Side-chain changes in an antibody Fv directed at a VapC family toxin

The target is a VapC family toxin of a type II toxin-antitoxin system from Rhodoluna: MARLVIDTSVLISIARQQIDIEKVVSPSDDLLLPTVVIAEFLTGIELMKSAKSKIRQIQFLTHFKALAEVLEFTESEARAFAVLEASAVRAGTPMSEFDLVIAAHATVESALLLTSDKKSRFAELPGVIARVV

The starting binder is an antibody Fv: VH: DVQLQESGPSLVKPSQTLSLTCSVTGDFRILLMLSWIRKFPGNRLEYMGYVFLFKVIVYNPSLKSRISITRDTSKNQYYLDLNSVTTEDTATYYCANTYEGYWGQGTLVTVSA VL: DIVLTQSPATLSVTPGNSVSLSCRASQSVDIFLHWYQQKSHESPRLLIKYASILESGIPSRFSGSGSGTDFTLSINSVETEDFGMYFCQQSDGTSYTFGGGTKLEIK

Folding the sequences together gives this model.
């Protein structure tokens, strides 16, 4: 049984049926969905041209939220974010703020961070354990 | 295109467990959703439950104590178990992906002594 | 659970005439309401998705309208192959239900 934080790349890949997440996640695992990931996913929906495609993706997100635990950004995450951002700044390798929020969730939850971005630098952050799927 | 096919016994005795298999074949094999739906002799449809990805999201409350829906990802199959059946469970059973509108042909299961 | 009430239970019509079938939800289902046709000994056939979006291969004489709690399936100039059962189904949230059905039969 594991706690798994997913990033936006994983959520999009599942929605597009491009990865078999069942090879990484078991029914006993906890999927954790940061609200910033929801925000990025909804932005993608707003940019779609097809009404049918938008509606399908909204329905997907509704089902995924029923499957996962939605994570809100609290003071705990803010404290973790500050440590992670400072580390990235000192290393001269700044990361996007949305990625740092996702990483902060992973550290607060002691969760494995799942990404489908092979170029991601999550694992360079202190205390972050990431897996590329 | 995805094809869905139900299989299992056509006759089950009261108090036994009804077990059905839905096999998924075709061009796309990663389904987001698989549902079990049944049609009673009076032409009434009942949504029994469904799997989204790897987890059952909902069982119909009237069946919740008797129903189990599972998946075998290696075989690309979904299973329905309905425990303690009675003659009231006589119906045509369908597996379906209602996101995309794919339905199996249905299998009639009769519950009788 | 969201209850879908279809009316009328039976609708008799002469081919060539137009009909409307009603589906009322016990609470708002937004646009997440779908219409199916089922003929004897066949699997249900999806006609309309998301209240008003006609599925590919479905004749244009079928149309859907509504949102929230009140939905209508319209068949303009009914043809003999249109007779059978019609069901609404809601997919709002995660709990899915069917209406009780409307039988469309020849007058």
């Amino acid at each position: 049984m594991a706690r798994l934080v997913i990033d936006t790349s994983v959520l999009i890949s599942i929605a597009r049926q491009q990865i078999d997440i069942e090879k990484v996640v078991s029914p006993s695992d906890d999927l954790l969905l940061p609200t910033v990931v929801i925000a990025e996913f909804l932005t993608g929906i707003e940019l779609m041209k097809s009404a049918k495609s938008k509606i399908r993706q909204i329905q997907f997100l509704t089902h995924f939220k029923a499957l996962a635990e939605v994570l809100e950004f609290t003071e705990s995450e803010a404290r973790a974010f500050a440590v992670l951002e400072a580390s990235a700044v000192r290393a001269g390798t700044p990361m996007s703020e949305f990625d740092l929020v996702i990483a902060a969730h992973a550290t607060v939850e002691s969760a494995l961070l799942l990404t489908s971005d092979k170029k991601s630098r999550f694992a360079e952050l202190p205390g972050v354990i990431a897996r590329v799927v | 295109d995805v094809q869905l096919q139900e299989s299992g016994p056509s006759l089950v005795k009261p108090s036994q467990t009804l077990s059905l298999t839905c096999s998924v074949t075709g061009d796309f094999r990663i389904l987001l959703m698989l549902s079990w739906i049944r049609k009673f002799p009076g032409n009434r449809l009942e949504y029994m439950g469904y799997v989204f990805l790897f987890k059952v999201i909902v069982y119909n409350p009237s069946l919740k104590s008797r129903i189990s829906i599972t998946r075998d990802t290696s075989k690309n199959q979904y299973y329905l178990d309905l425990n303690s059946v009675t003659t009231e469970d006589t119906a045509t059973y369908y597996c379906a992906n209602t996101y995309e509108g794919y339905w199996g042909q249905g299998t009639l299961v009769t519950v009788s002594a | 659970d969201i209850v879908l009430t279809q009316s009328p239970a039976t609708l008799s019509v002469t081919p060539g005439n137009s009909v409307s079938l009603s589906c009322r939800a016990s609470q708002s289902v937004d646009i997440f309401l779908h219409w199916y046709q089922q003929k004897s000994h066949e699997s249900p056939r999806l006609l309309i998705k998301y209240a008003s979006i006609l599925e590919s291969g479905i004749p244009s004489r079928f149309s859907g309208s509504g949102s929230g709690t009140d939905f209508t399936l319209s068949i303009n100039s009914v043809e003999t192959e249109d007779f059978g059962m019609y069901f609404c189904q809601q997919s709002d949230g995660t709990s899915y239900t069917f209406g009780g059905g409307t039988k469309l039969e020849i007058k």

Residues are numbered sequentially along each chain, not by an antibody scheme. The site is largely helical. Target Phe60, His63, Phe64 and Leu67 face the second heavy-chain loop (CDR-H2), target Gln17 and Asp20 face CDR-H1, and target Lys52, Ile55 and Gln59 meet the light chain. Nothing here has been made or assayed, and all structures and outcomes are computed. Each round alters the incumbent, the best design so far.

The first round, with isoleucine in place of heavy-chain Leu32 and aspartate in place of light-chain Glu55, merits a look because it is predicted to impair binding severely. The leucine rests on target Gln17 and Phe60, and the glutamate forms a salt bridge with target Lys52. The variant cannot be placed reliably, so earlier branching and a shorter acid are only possible causes.

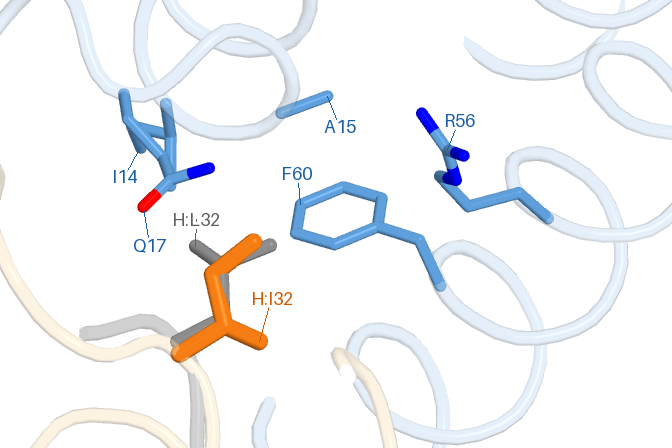
Isoleucine in place of heavy-chain Leu32 near target Gln17 and Phe60, with the old side chain gray, the new one orange and target residues blue. The close-ups each come from a single predicted structure, whose polar contacts are dashed; only those that persist from model to model count as bonds in the text.

The consequence of lysine in place of heavy-chain Leu32 and phenylalanine in place of light-chain Tyr50 is greatly weakened predicted binding. No dependable structure emerges. Lysine may bring an unwelcome charge toward target Phe60, while phenylalanine lacks the hydroxyl with which the tyrosine hydrogen-bonds to target Gln59.

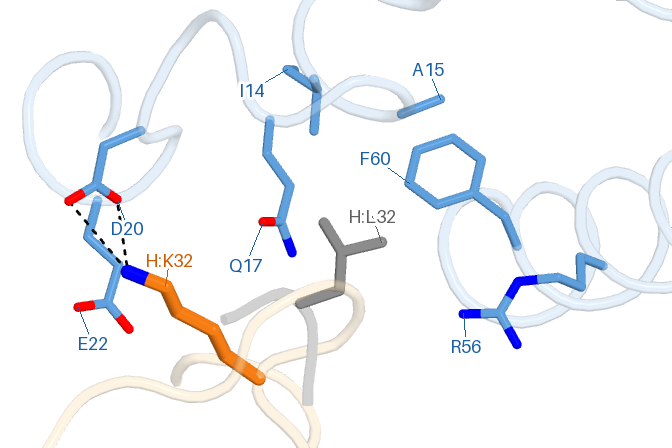
Lysine in place of heavy-chain Leu32, near target Gln17 and Phe60.

Leucine in place of heavy-chain Phe52, with glutamate in place of heavy-chain Tyr99, is expected to leave affinity about intact. The binder shifts, and the leucine keeps target His63 but gives up Phe60, Phe64 and Leu67. The glutamate hydrogen-bonds to target Gln59 and His63, and heavy-chain Lys55 reaches the backbone of target Pro27, which perhaps offsets the lost packing. The starting design remains the incumbent.

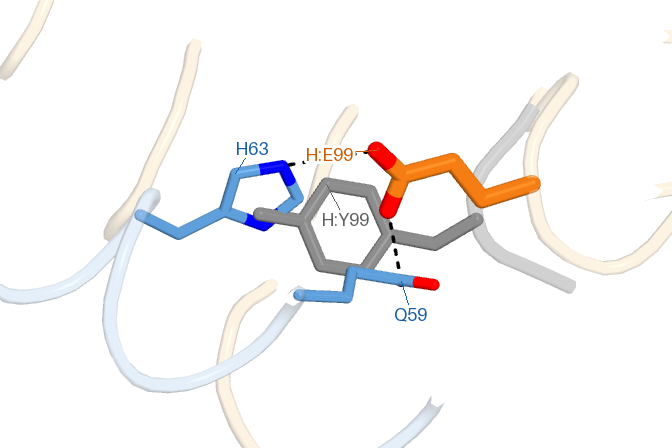
Glutamate in place of heavy-chain Tyr99 beside target Gln59 and His63, with the old binder laid onto the new pose.

Under threonine in place of heavy-chain Ile30 and leucine in place of heavy-chain Val56, predicted affinity goes up sharply. The isoleucine lay against target Asp20, its backbone bonded to Gln17; the threonine lies against target Ile21 and hydrogen-bonds to Glu22. The valine had no lasting contact, whereas the longer leucine reaches target His63, Ala66 and Leu67. A hydroxyl beside an acid and added nonpolar cover could both help, and both changes enter the incumbent.

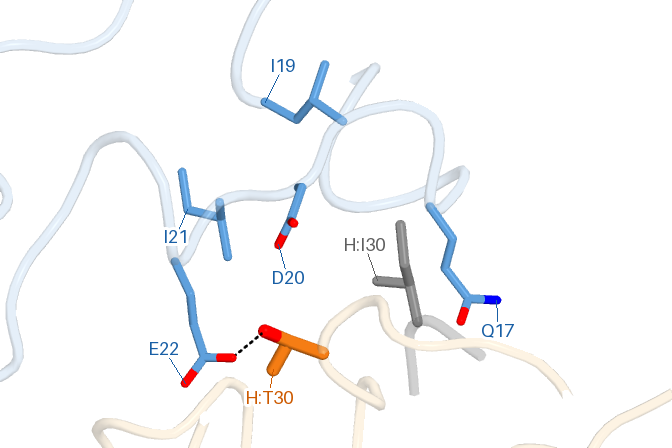
Threonine in place of heavy-chain Ile30, near target Gln17, Asp20, Ile21 and Glu22.

If histidine is introduced in place of heavy-chain Leu53 and isoleucine in place of light-chain Gly93, the predicted verdict is severe impairment. The leucine sits among target Ile14, Ile21, Phe60, Phe64 and Leu67, a greasy patch that probably suits a polar ring poorly. The glycine only grazes target Thr62 and His63, but with no reliable pose, crowding there cannot be excluded.

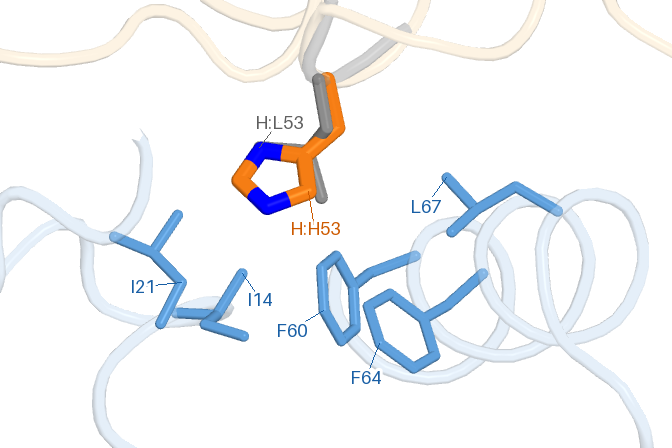
Histidine in place of heavy-chain Leu53, among target Ile14, Ile21, Phe60, Phe64 and Leu67.

With phenylalanine in place of both heavy-chain Leu32 and light-chain Ile53, the modelled hold on the target tightens. The heavy-chain ring keeps target Gln17 and Phe60 and adds Ala15, while the light-chain ring extends from target Lys52 to Ala51 and Ile55. Broader nonpolar faces plausibly cover these surfaces better, although heavy-chain Tyr99 moves from target His63 toward Arg56. Both changes are carried forward.

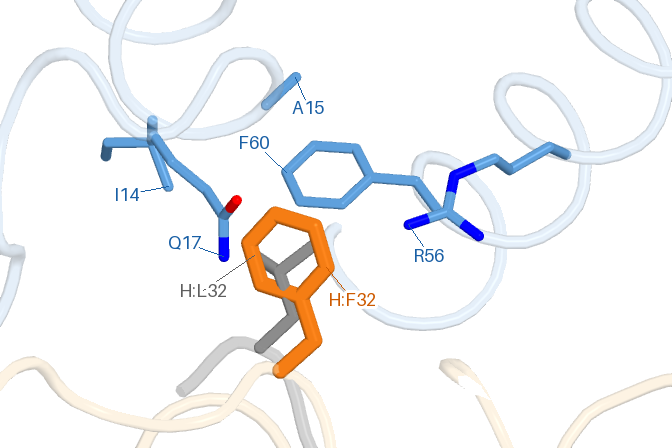
Phenylalanine in place of heavy-chain Leu32, near target Ala15, Gln17 and Phe60.

Proline in place of heavy-chain Thr30, with serine in place of heavy-chain Tyr99, merits a look because it is predicted to impair binding. Proline cannot donate the hydrogen bonds that threonine makes to target Asp20 and Glu22, and only brushes Gln17. Serine, apparently too short, loses the tyrosine's contacts with target Arg56 and Gln59. The incumbent stands.

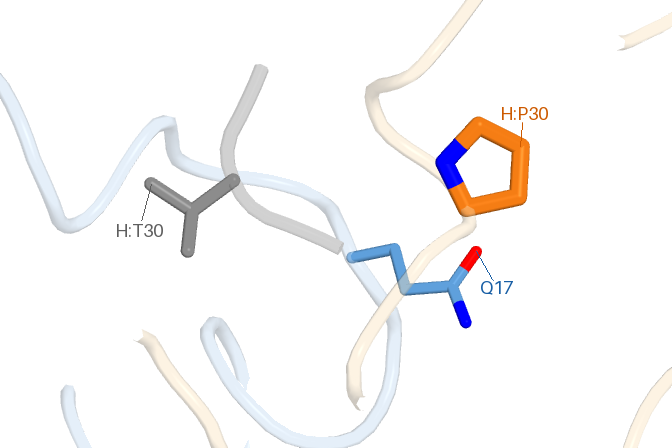
Proline in place of heavy-chain Thr30 near target Gln17, with the old binder laid onto the new pose.

The consequence of methionine in place of heavy-chain Leu53 and arginine in place of heavy-chain Lys55 is much weaker predicted binding. Methionine touches target Ile14, Ile21 and Leu67 but leaves Phe60 and Phe64. Arginine still bonds to the target backbone, at Ser26 and Asp29 rather than Pro27 and Asp29, but loses the lysine's packing on target Leu31 and Leu67. Shape therefore seems to matter even when chemical class is conserved.

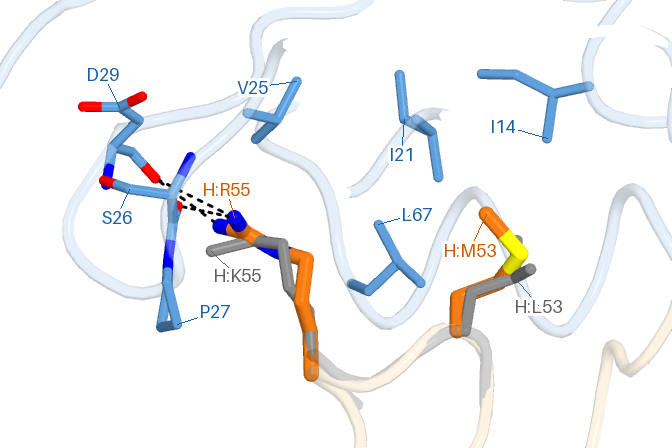
Methionine and arginine in place of heavy-chain Leu53 and Lys55, near target Ile21, Ser26, Asp29 and Leu67.

Arginine in place of heavy-chain Tyr50, with phenylalanine in place of heavy-chain Lys55, is expected to lower affinity greatly. The tyrosine stacks against target His63 and hydrogen-bonds to it, and phenylalanine has no counterpart to the lysine amine that engages the target backbone. Either loss may matter, but the variant's position is too uncertain to tell.

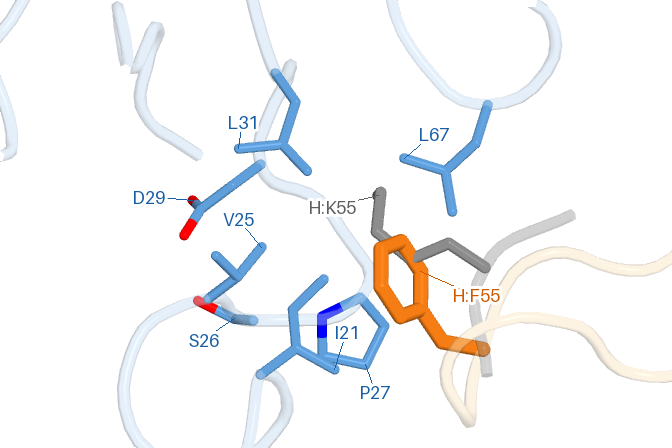
Phenylalanine in place of heavy-chain Lys55 near target Pro27, Asp29 and Leu31, with the variant laid onto the earlier design's pose.

Under glutamate in place of heavy-chain Leu53 and valine in place of heavy-chain Glu100, predicted affinity falls steeply. The new glutamate retains only target Leu67 from the leucine's hydrophobic patch, and the valine forfeits the salt bridge to target Arg56. The pair probably puts charge where it is unwelcome while removing it where it has a partner.

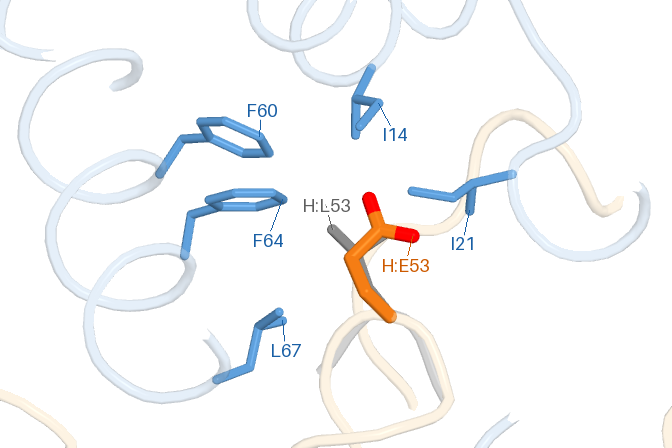
Glutamate in place of heavy-chain Leu53, near target Ile21, Phe60, Phe64 and Leu67.

If tyrosine is introduced in place of heavy-chain Phe52 and glycine in place of heavy-chain Lys55, the computed verdict is severe impairment. No trustworthy complex results. The added hydroxyl may fit badly beside target Phe60, His63 and Leu67, and glycine removes the side chain that reaches target Pro27 and Asp29.

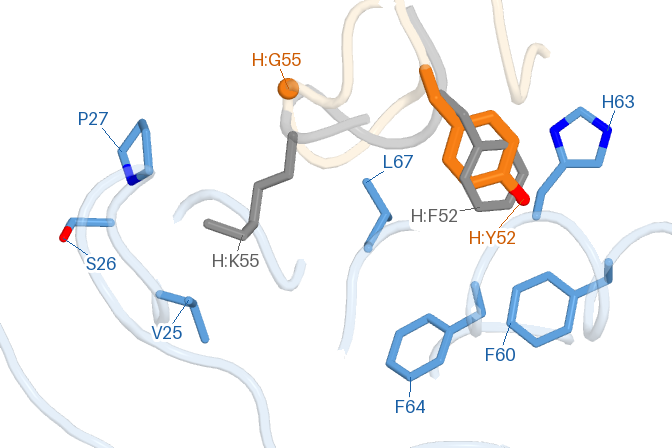
Tyrosine and glycine in place of heavy-chain Phe52 and Lys55, near target Pro27, Phe60, His63 and Leu67.

With tryptophan in place of heavy-chain Tyr99 and leucine in place of light-chain Thr94, the predicted hold tightens. Tryptophan trades the tyrosine's contacts with target Arg56 for packing on Phe60 and His63, while keeping Gln59. Leucine settles against target His63 and Ala66, which threonine scarcely reached. Fuller cover of this helix is the likely benefit, and the pair joins the incumbent.

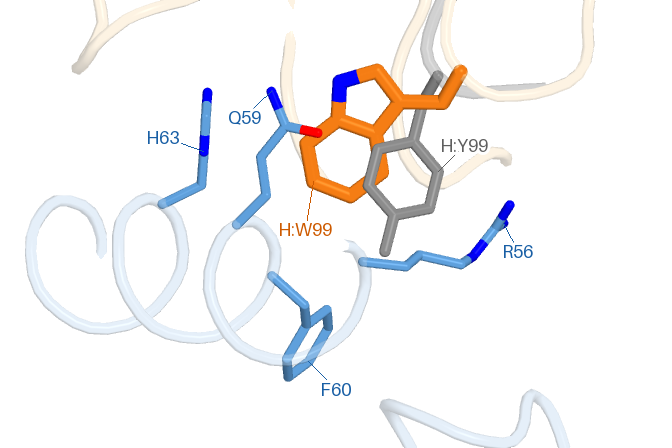
Tryptophan in place of heavy-chain Tyr99, near target Arg56, Gln59, Phe60 and His63.

Serine in place of both heavy-chain Arg29 and light-chain Asp92 is of interest because it hardly moves predicted binding. The arginine only skims target Gln17 and Asp20, and neither the aspartate nor either serine makes lasting contact. Heavy-chain Thr30 swaps its bonds to target Asp20 and Glu22 for one to Gln17, suggesting an adaptable edge. The incumbent is retained.

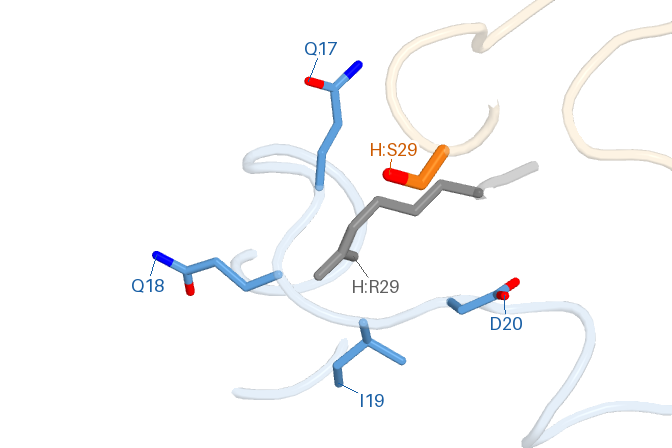
Serine in place of heavy-chain Arg29, near target Gln17 and Asp20.

The consequence of valine in place of heavy-chain Phe28 and tyrosine in place of heavy-chain Leu56 is weakened predicted binding. Valine loses a marginal touch on target Asp20, and tyrosine keeps target Leu67 but exchanges Ala66 for Leu31. Heavy-chain Thr30 again loses its bonds to the target's acids, but that was tolerated before, so the contacts do not clearly explain the decline.

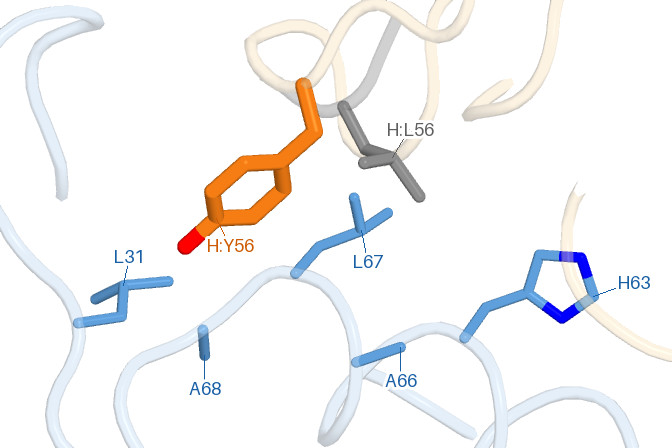
Tyrosine in place of heavy-chain Leu56, near target Leu31, Ala66 and Leu67.

Arginine in place of heavy-chain Tyr50, with aspartate in place of light-chain Glu55, is expected to lower affinity greatly. Arginine preserves the hydrogen bond to target His63 but not the ring's packing, and aspartate no longer pairs with target Lys52, presumably for lack of reach. Each change has appeared in an earlier losing pair, though never alone.

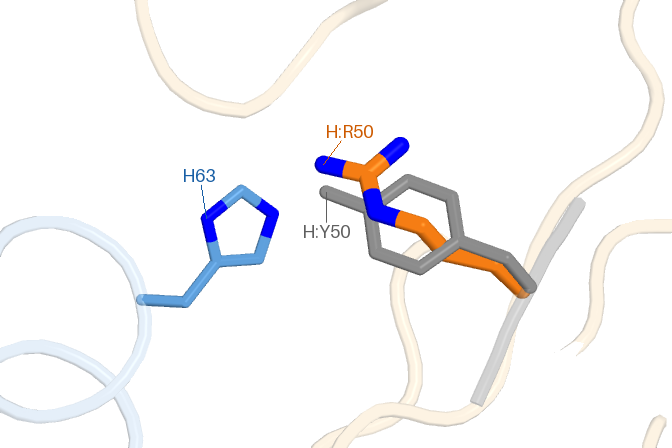
Arginine in place of heavy-chain Tyr50, beside target His63.

Under glutamine in place of heavy-chain Phe52 and aspartate in place of light-chain Tyr50, predicted affinity drops sharply. The phenylalanine lies on target Phe60, His63, Phe64 and Leu67; the tyrosine lies on target Lys52 and Ile55 and bonds to Gln59. Smaller polar groups probably leave these surfaces uncovered, though no convincing pose is available to check.

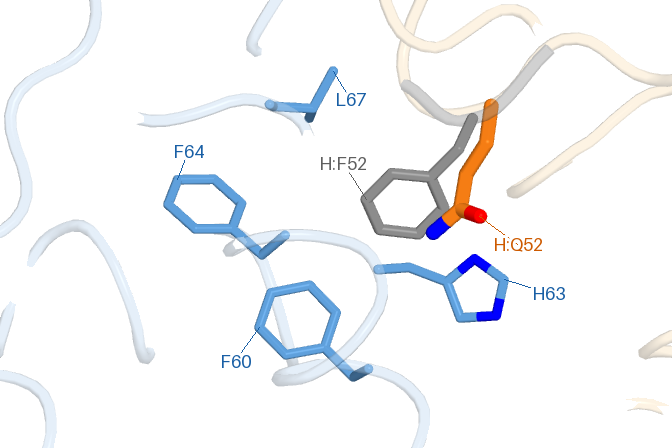
Glutamine in place of heavy-chain Phe52, near target Phe60, His63, Phe64 and Leu67.

The best design is thus the incumbent from the twelfth round, with a confidently modelled interface and far better predicted binding than the start. It carries heavy-chain Thr30, Phe32, Leu56 and Trp99 with light-chain Phe53 and Leu94: VH: DVQLQESGPSLVKPSQTLSLTCSVTGDFRTLFMLSWIRKFPGNRLEYMGYVFLFKLIVYNPSLKSRISITRDTSKNQYYLDLNSVTTEDTATYYCANTWEGYWGQGTLVTVSA VL: DIVLTQSPATLSVTPGNSVSLSCRASQSVDIFLHWYQQKSHESPRLLIKYASFLESGIPSRFSGSGSGTDFTLSINSVETEDFGMYFCQQSDGLSYTFGGGTKLEIK

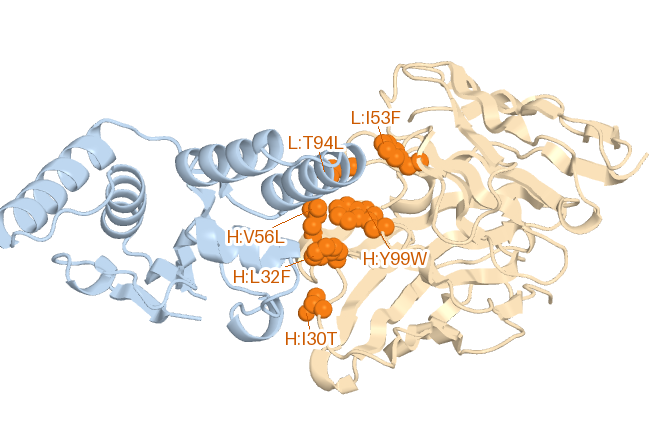
The final complex, with the target pale blue, the binder pale orange and side chains that differ from the start as orange spheres.

Because changes came in pairs, preferences at single positions remain inferences. The predictions favor close nonpolar cover of target Phe60, His63, Phe64, Ala66 and Leu67, supplied by aromatic rings at heavy-chain 32, 50, 52 and 99 and leucines at heavy-chain 53 and 56 and light-chain 94. Leucine at heavy-chain 52 with glutamate at 99 is a tolerated alternative in the starting design. Around target Lys52 and Ile55, light-chain Tyr50 and Phe53 are favored.

Around this core, the predictions favor polar partners of sufficient reach: heavy-chain Thr30 for target Asp20 and Glu22, heavy-chain Lys55 for the target backbone at Pro27 and Asp29, heavy-chain Glu100 for target Arg56, and light-chain Glu55 for target Lys52. They argue against polar residues or methionine at heavy-chain 53, replacing heavy-chain Lys55 or either chain's Tyr50, and shortening or removing the salt-bridging acids.